Side-chain swaps in a minibinder against a YdhG-like protein

The starting design is a 68-residue minibinder that sits against the strands and loops of a YdhG-like domain-containing protein from Bacillales.

Target: MTIHRMKKEDSVIEFIETIEDRKRRKDCIKLLEIFEESSGFIGKMWGPNIIGFGKYHYKLNNQIEGDAPLIAFGLKKSKISLYFAQDNINRDRYLKELGKHTLGKTCVYISDIEQIDVKVLKHLIVDSMKYLQNQYDNT

Starting design: QLIIGGEEFDWATDIALKPSLEKNGKDSVIVTIEFENEKGEEKTVKVEFEKDGEIDPEALKKAIEKAQ

Folding the sequences together gives this model.
């Protein structure tokens, strides 16, 4: 058993345990289940409050590159951030059917899972993930 | 994990998973980085680069640090 692998899984569990509000903790657990089931990946921490699934390598130009999860969500104080492929042409079509949301530069914000259609969310997760796997893993 | 000029950025600063890159006119682009600082405040850093120009990682680090 490697300590870094246990820390990563423990970090998601530890993150969930730090959520004092019961509603938000319950929502985080629901999102984790939805994202794991839809993506086929185990969730891992990608930031202090961001849980990501899978991994791909992006290169924006010759000087800016990095690794990012195929799909992810973050738990903010008063909202949830959802991270979908930014250049996926199908994203806006799914968003029109998702339910109440607002747009950031790099993410989609929702305030409550109950205000979105989970079936649409699952389709968007799968579509966004497949777009990235096609775009960045196969030239 | 964001890498600029071969340097990895510390994810503890909560830098957005993938920065956005948008055209800004003919000859430049804007890199937008969204993150949450240690106080839990959401921050946005926009940095303009020449489309084919060299990006200074230290200038970007300082912009992120200043926005904290």
């Amino acid at each position: 058993m490697t300590i870094h692998r246990m820390k990563k899984e423990d970090s998601v569990i530890e993150f969930i345990e730090t959520i004092e509000d019961r509603k938000r903790r319950k929502d985080c657990i629901k999102l984790l289940e939805i994202f794991e089931e839809s993506s086929g990946f185990i969730g891992k921490m990608w930031g202090p409050n961001i849980i990501g699934f899978g991994k791909y390598h992006y290169k924006l130009n010759n000087q800016i590159e990095g690794d990012a999860p195929l799909i992810a969500f973050g738990l903010k104080k008063s909202k949830i951030s959802l991270y979908f492929a930014q250049d996926n042409i199908n994203r806006d079509r799914y968003l029109k059917e998702l339910g109440k949301h607002t747009l950031g530069k790099t993410c989609v914000y929702i305030s409550d899972i109950e205000q979105i259609d989970v079936k649409v969310l699952k389709h968007l997760i799968v579509d966004s993930m497949k777009y990235l796997q096609n775009q960045y893993d196969n030239t | 994990q964001l890498i600029i000029g071969g340097e990895e950025f510390d994810w503890a600063t909560d830098i957005a998973l993938k920065p956005s890159l948008e055209k800004n006119g003919k000859d430049s682009v804007i890199v937008t980085i969204e993150f949450e600082n240690e106080k839990g405040e959401e921050k946005t850093v926009k940095v303009e680069f020449e489309k084919d120009g060299e990006i200074d990682p230290e200038a970007l680090k300082k912009a992120i640090e200043k926005a904290q």

All structures and outcomes here are computed, and none is measured. The binder lies along an edge of the target, its Q1, I3 and G5 pairing backbone to backbone with target D67, E65 and Q63. The following loop lays W11 against target W46, L17 against target I50, P69 and Y83, and K18 and P19 against target Y58. Acidic binder side chains form salt bridges with target K76, K79 and K105. Each mutant is made from, and compared with, the best design so far, called the parent sequence.

1. E22S/K39E leaves computed binding about level, and the parent sequence stays. Serine gives up the salt bridge to target K105, while binder position 39 only grazes target K77 with either charge. The pose shifts and other contacts are exchanged, but the salt bridge appears dispensable.

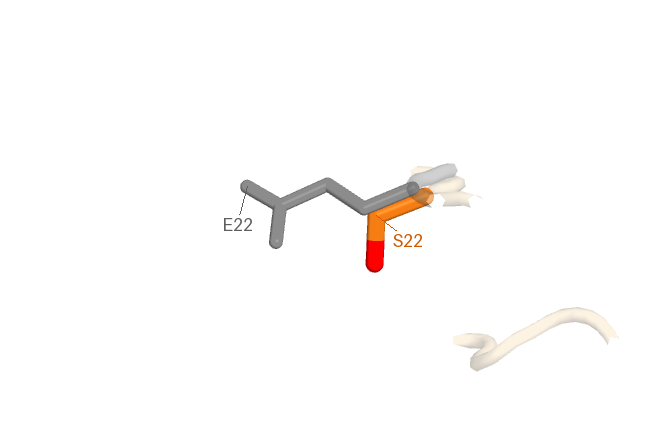
E22S, with the old binder overlaid on the new pose, the old side chain gray and the new one orange; target residues, blue in close-ups, are too distant to appear here. Here and below, any dashes link polar atoms that lie close in one sampled model; the discussion ignores those that don't recur across predictions.

2. G5N/K18P outperforms in silico by a wide margin and becomes the parent sequence. Asparagine keeps the backbone pairing with target Q63 and adds side-chain hydrogen bonding and packing there. In a shifted pose, proline loses the hydrogen bonds to target Q86 and Y136 and nestles against target Y56, Y58 and A68. A compact ring plausibly suits this aromatic patch and stiffens the loop, though either swap could supply the gain.

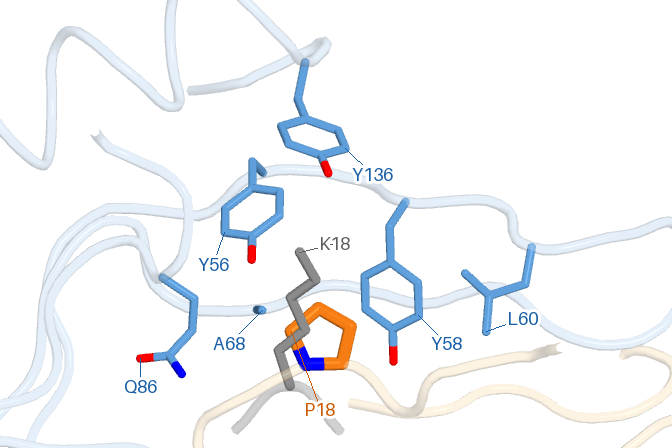
K18P among target Y56, Y58, L60, A68, Q86 and Y136.

3. With A16L/L21I, computed binding goes up, and both swaps are carried forward. Alanine reaches only target I50 and Y83, whereas leucine also meets target W46 and P69, probably filling this hydrophobic patch more fully. Binder residue 21 stays on target L60 and trades the target's polar N61 for its nonpolar I64. Their shares of the gain cannot be separated.

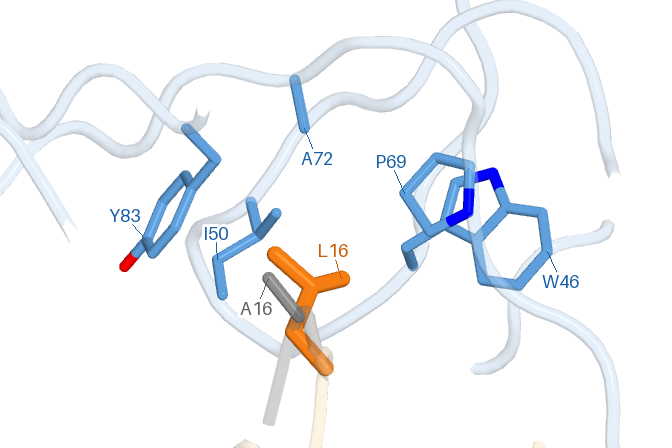
A16L beside target W46, I50, P69, A72 and Y83.

4. A12R/G53N underperforms in silico and is dropped. Alanine brushes target R5, while arginine finds no lasting partner, perhaps because of the like charge. Binder residue 53 loses its backbone hydrogen bond to target Q63, which may depend on a conformation that comes easily to glycine. New polar contacts with target K79 and S81 apparently do not compensate.

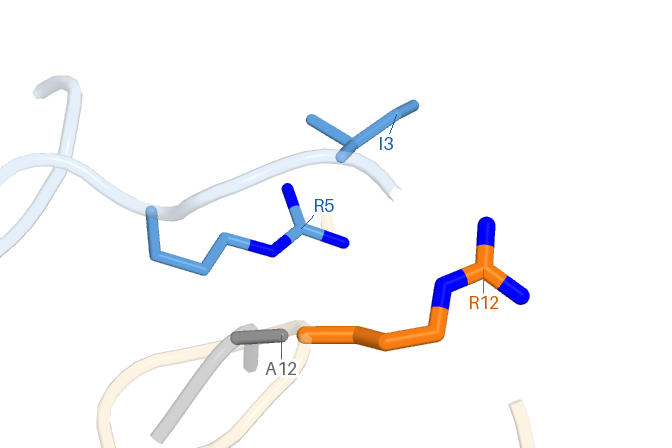
A12R near the target's I3 and R5.

5. L16N/T44I is expected to hurt, so the parent sequence stands. Asparagine hydrogen-bonds to the backbone of target W46 but lets go of target I50, P69 and Y83. Isoleucine rests against target K105 without threonine's hydrogen bond. Each looks like a mismatch: an amide in a greasy patch, and a hydrocarbon where a hydroxyl has a partner.

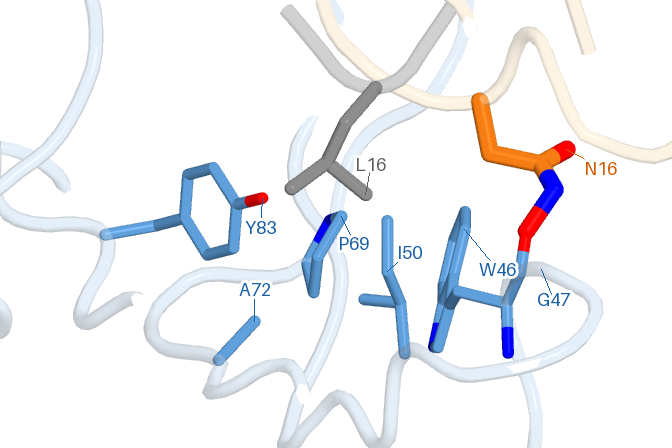
L16N with target W46, I50, P69 and Y83.

6. W11Y/E36R/E42I sends computed binding sharply down and is discarded. Binder residue 11 loses its backbone hydrogen bond to target R5. Arginine leans on target P48, abandoning glutamate's links to target K76 and Y109, and isoleucine keeps nothing of binder E42's network with target G104, K105, T106 and Y109. Removing acids and adding a base beside a lysine-rich surface is a likely cost, though no swap is isolated.

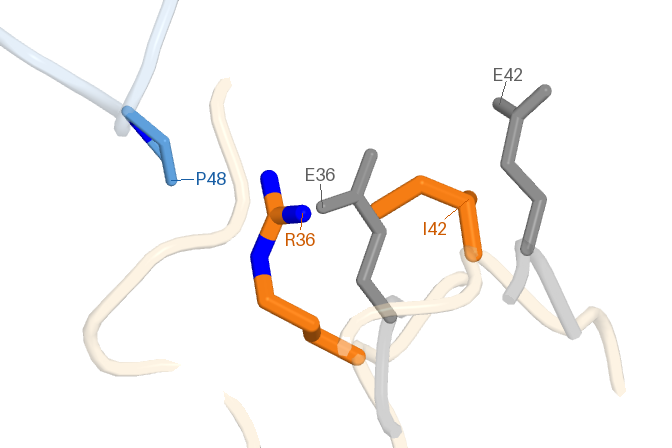
E42I and E36R with target P48, the old binder overlaid on the new pose.

7. L17P/E42Q underperforms the parent sequence in silico and is not kept. The local contacts hardly explain it: proline retains target T106 and adds target Q86, and glutamine preserves most of glutamate's network. Elsewhere, binder P19 comes off target L60 and binder I21 off target I64, so a distorted loop may be responsible, as may the missing charge.

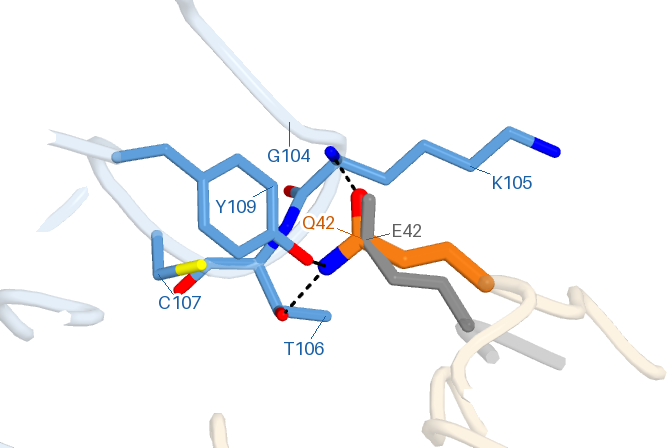
E42Q against target G104, K105, T106 and Y109.

8. I21A/I55Q is expected to hurt badly and is set aside. The binder can no longer be placed reliably, so there are no new contacts to read. In the parent sequence both isoleucines touch target I64, with binder I21 also on target L60 and binder I55 on target Q63. Shrinking one and making the other polar presumably undoes that hydrophobic cluster.

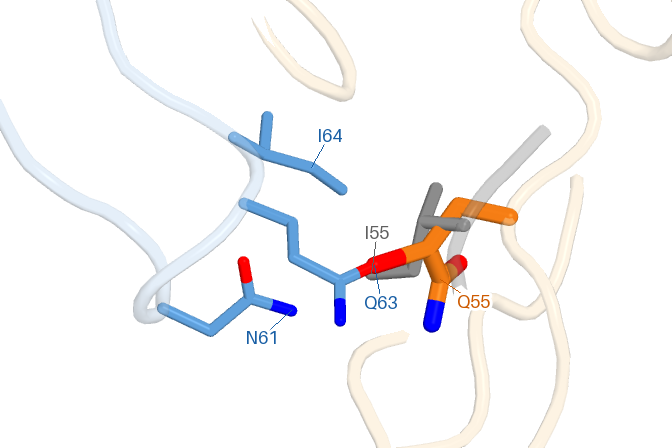
I55Q near target N61, Q63 and I64.

9. For D14Q/P18Q/E54T, computed binding falls steeply, and the parent sequence is retained. Binder residue 14 loses its packing on target P48 and I50, and residue 54 its faint contact with target Q63. Binder Q18 stays on target Y58 and gains hydrogen bonds to target Y56 and Y136. Proline's shape and rigidity may be worth more than those bonds, although the other swaps cloud the comparison.

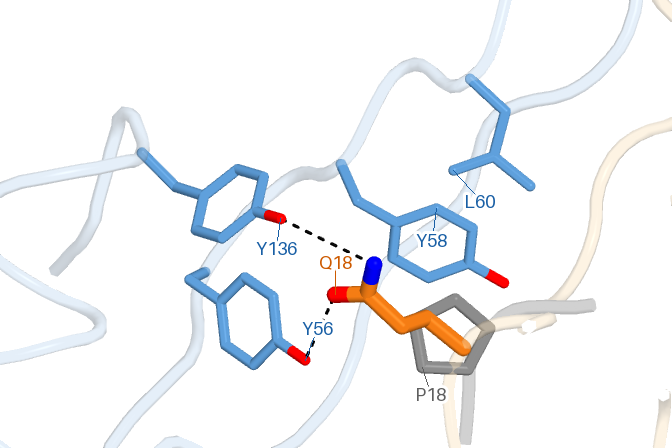
P18Q among target Y56, Y58, L60 and Y136.

10. I4V/D14S/E36V outperforms in silico and takes over as the parent sequence. Binder V36 exchanges the salt bridge to target K76 and hydrogen bond to target Y109 for packing on target I50 and Y83, the patch binder L16 occupies. Binder residue 4 remains marginal, and S14 only skims target P48 and I50. Fuller hydrophobic cover is a reasonable explanation, but the gain belongs to the swaps together.

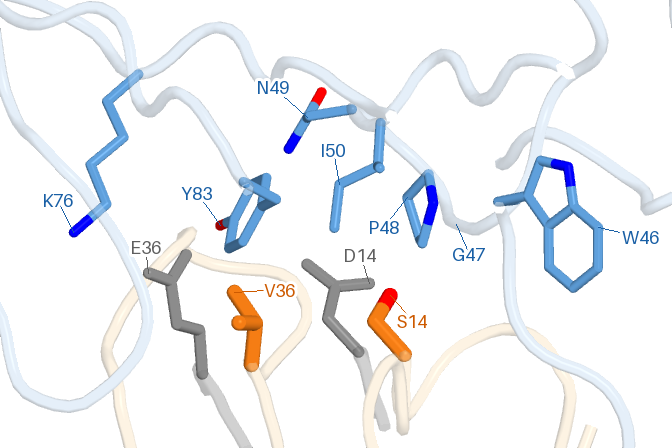
D14S and E36V with target W46, P48, I50, K76 and Y83.

11. P19R/E38L underperforms heavily in silico and is left behind. No trustworthy pose emerges. In the parent sequence, proline lies on target Y58, L60 and I64, an unpromising site for a long charged side chain, and glutamate makes a salt bridge with target R5 that leucine cannot. Either change could account for the fall.

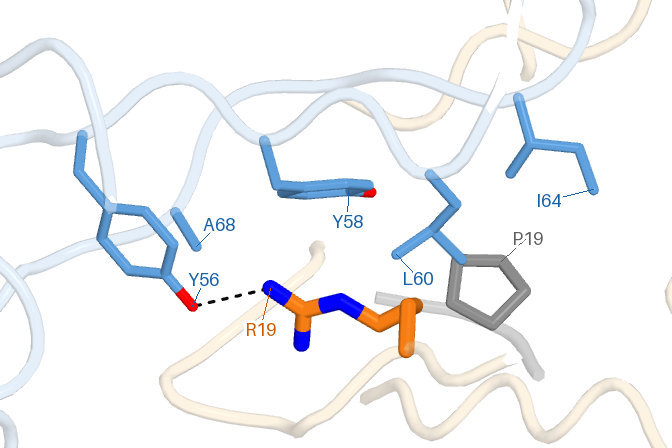
P19R near target Y56, Y58, L60 and I64.

12. Computed binding with T13K/L17Q/E34I goes down, and none of these swaps is kept. Lysine just reaches target W46, where threonine has no stable contact. Glutamine holds target T106 but loses leucine's contact with target Q86, and binder residue 34 stays on target T106. Part of the cost may be indirect, since binder W11 lifts away from target K7, K8 and W46.

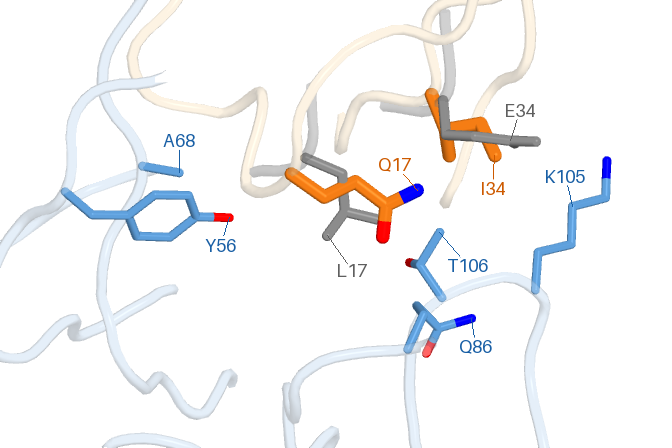
L17Q and E34I with target Q86, K105 and T106.

13. I21L/E54M is expected to hurt a great deal, leaving the parent sequence in place. The binder adopts a different pose: leucine has none of isoleucine's hold on target L60 and I64, and residue 54 moves from the fringe of target Q63 onto target I50, P69, A72 and Y83. Leucine at 21 is compatible with the starting pose, so the methionine may be competing for the hydrophobic patch.

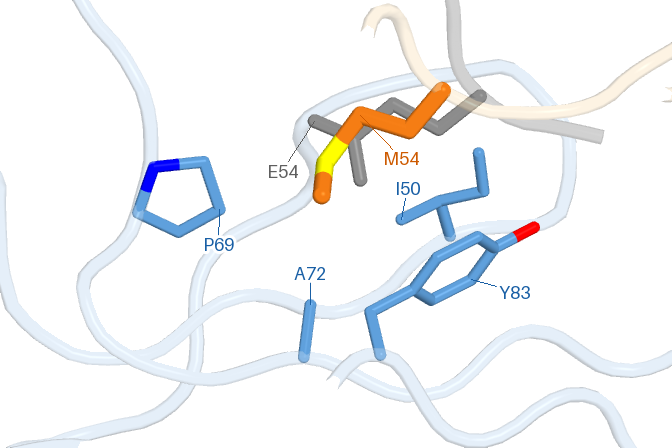
E54M with target I50, P69, A72 and Y83, the old binder overlaid on the new pose.

14. L2A/P18R brings a large drop in computed binding and is not adopted. Binder residue 2 is peripheral before and after. Arginine keeps target Y58 and adds a salt bridge to target D87 and hydrogen bonds to target Y56 and Y136. However, the pose shifts, and binder I3 and N5 lose side-chain interactions with target E65 and Q63. Again, polar contacts seem a poor substitute for proline, though the alanine may contribute.

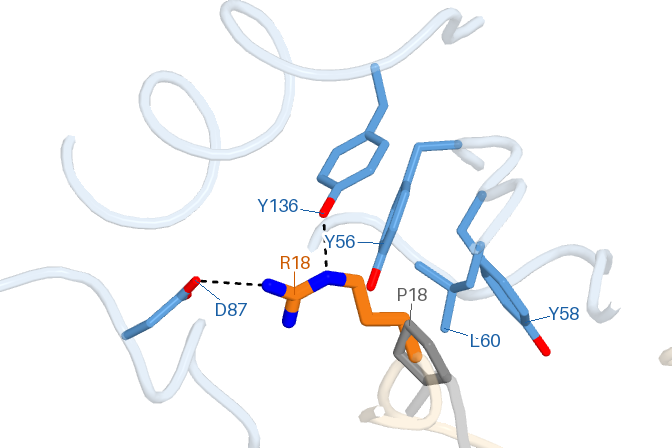
P18R among target Y56, Y58, D87 and Y136.

15. L2M/L17W/I21F underperforms in silico, so the parent sequence holds. Each new side chain touches more: methionine settles on target I64, tryptophan adds target Y83, and phenylalanine adds target N61. Meanwhile binder I3 loses its packing on target E65, and binder W11 leaves target K7 and K8. The extra bulk may unseat other parts of the interface.

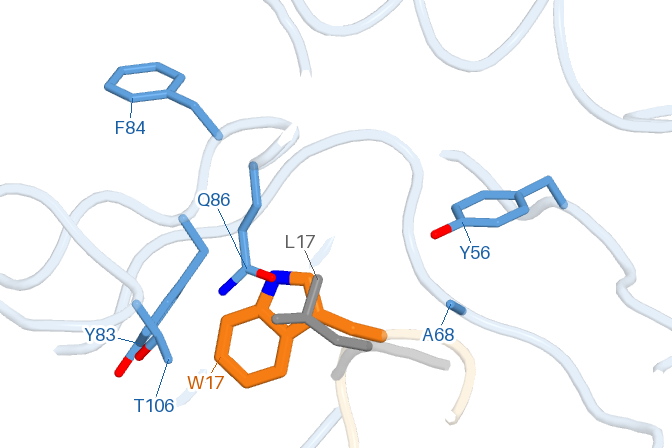
L17W beside target Y83, Q86 and T106.

16. Q1N/E38L is expected to hurt severely and is not carried forward. Binder residue 1 loses its backbone pairing with target D67. Leucine forfeits the salt bridge to target R5 for a glancing contact with target P48, and binder W11 slips off target K7, K8 and W46. Both mutants containing E38L fall steeply, which suggests that the salt bridge matters but does not isolate it.

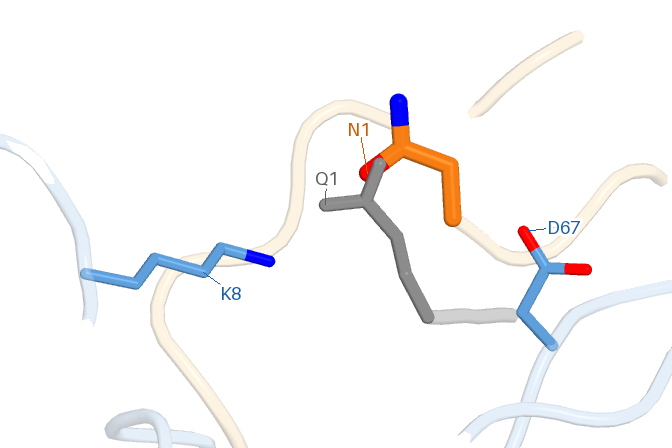
Q1N with target K8 and D67.

The best design is mutant 10, which carries I4V/G5N/D14S/A16L/K18P/L21I/E36V and far outperforms the start in silico, with a confidently predicted interface.

Final design: QLIVNGEEFDWATSILLPPSIEKNGKDSVIVTIEFVNEKGEEKTVKVEFEKDGEIDPEALKKAIEKAQ

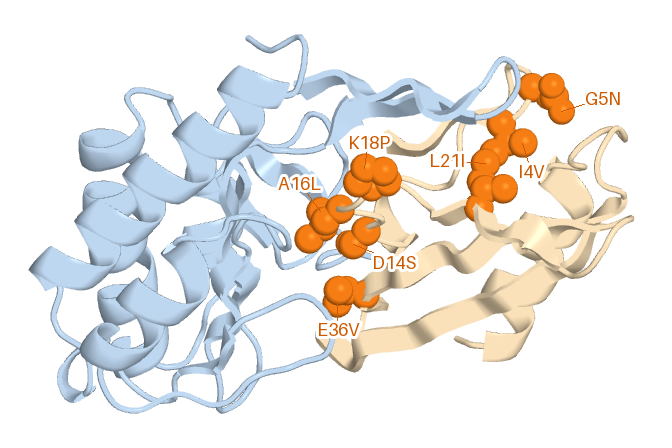
The final complex, target pale blue and binder pale orange, with side chains that differ from the start as orange spheres.

The predictions favor a binder that pairs with the target's edge and covers its hydrophobic patches, though every preference is inferred from swaps made in groups. Binder Q1, I3 and N5 supply backbone pairing to target D67, E65 and Q63. The target's I50 and Y83 patch suits aliphatic side chains, here binder L16 and V36. The target's Y58, L60 and I64 surface suits compact nonpolar ones: prolines at binder positions 18 and 19, and isoleucines at 21 and 55. Around these, the favored design keeps the aromatic binder W11 near target W46, binder L17 on target Q86 and T106, the acidic binder E38 opposite target R5, and binder E42 and T44 hydrogen-bonding around target K105.

The predictions disfavor polar or charged replacements at binder positions 16 to 19 and 55, departures from isoleucine at 21, proline or extra bulk at 17, loss of the acids at 38 and 42, and possibly a hydrophobic side chain at 54. They give little reward for new local contacts when the rest of the binder loses its seating.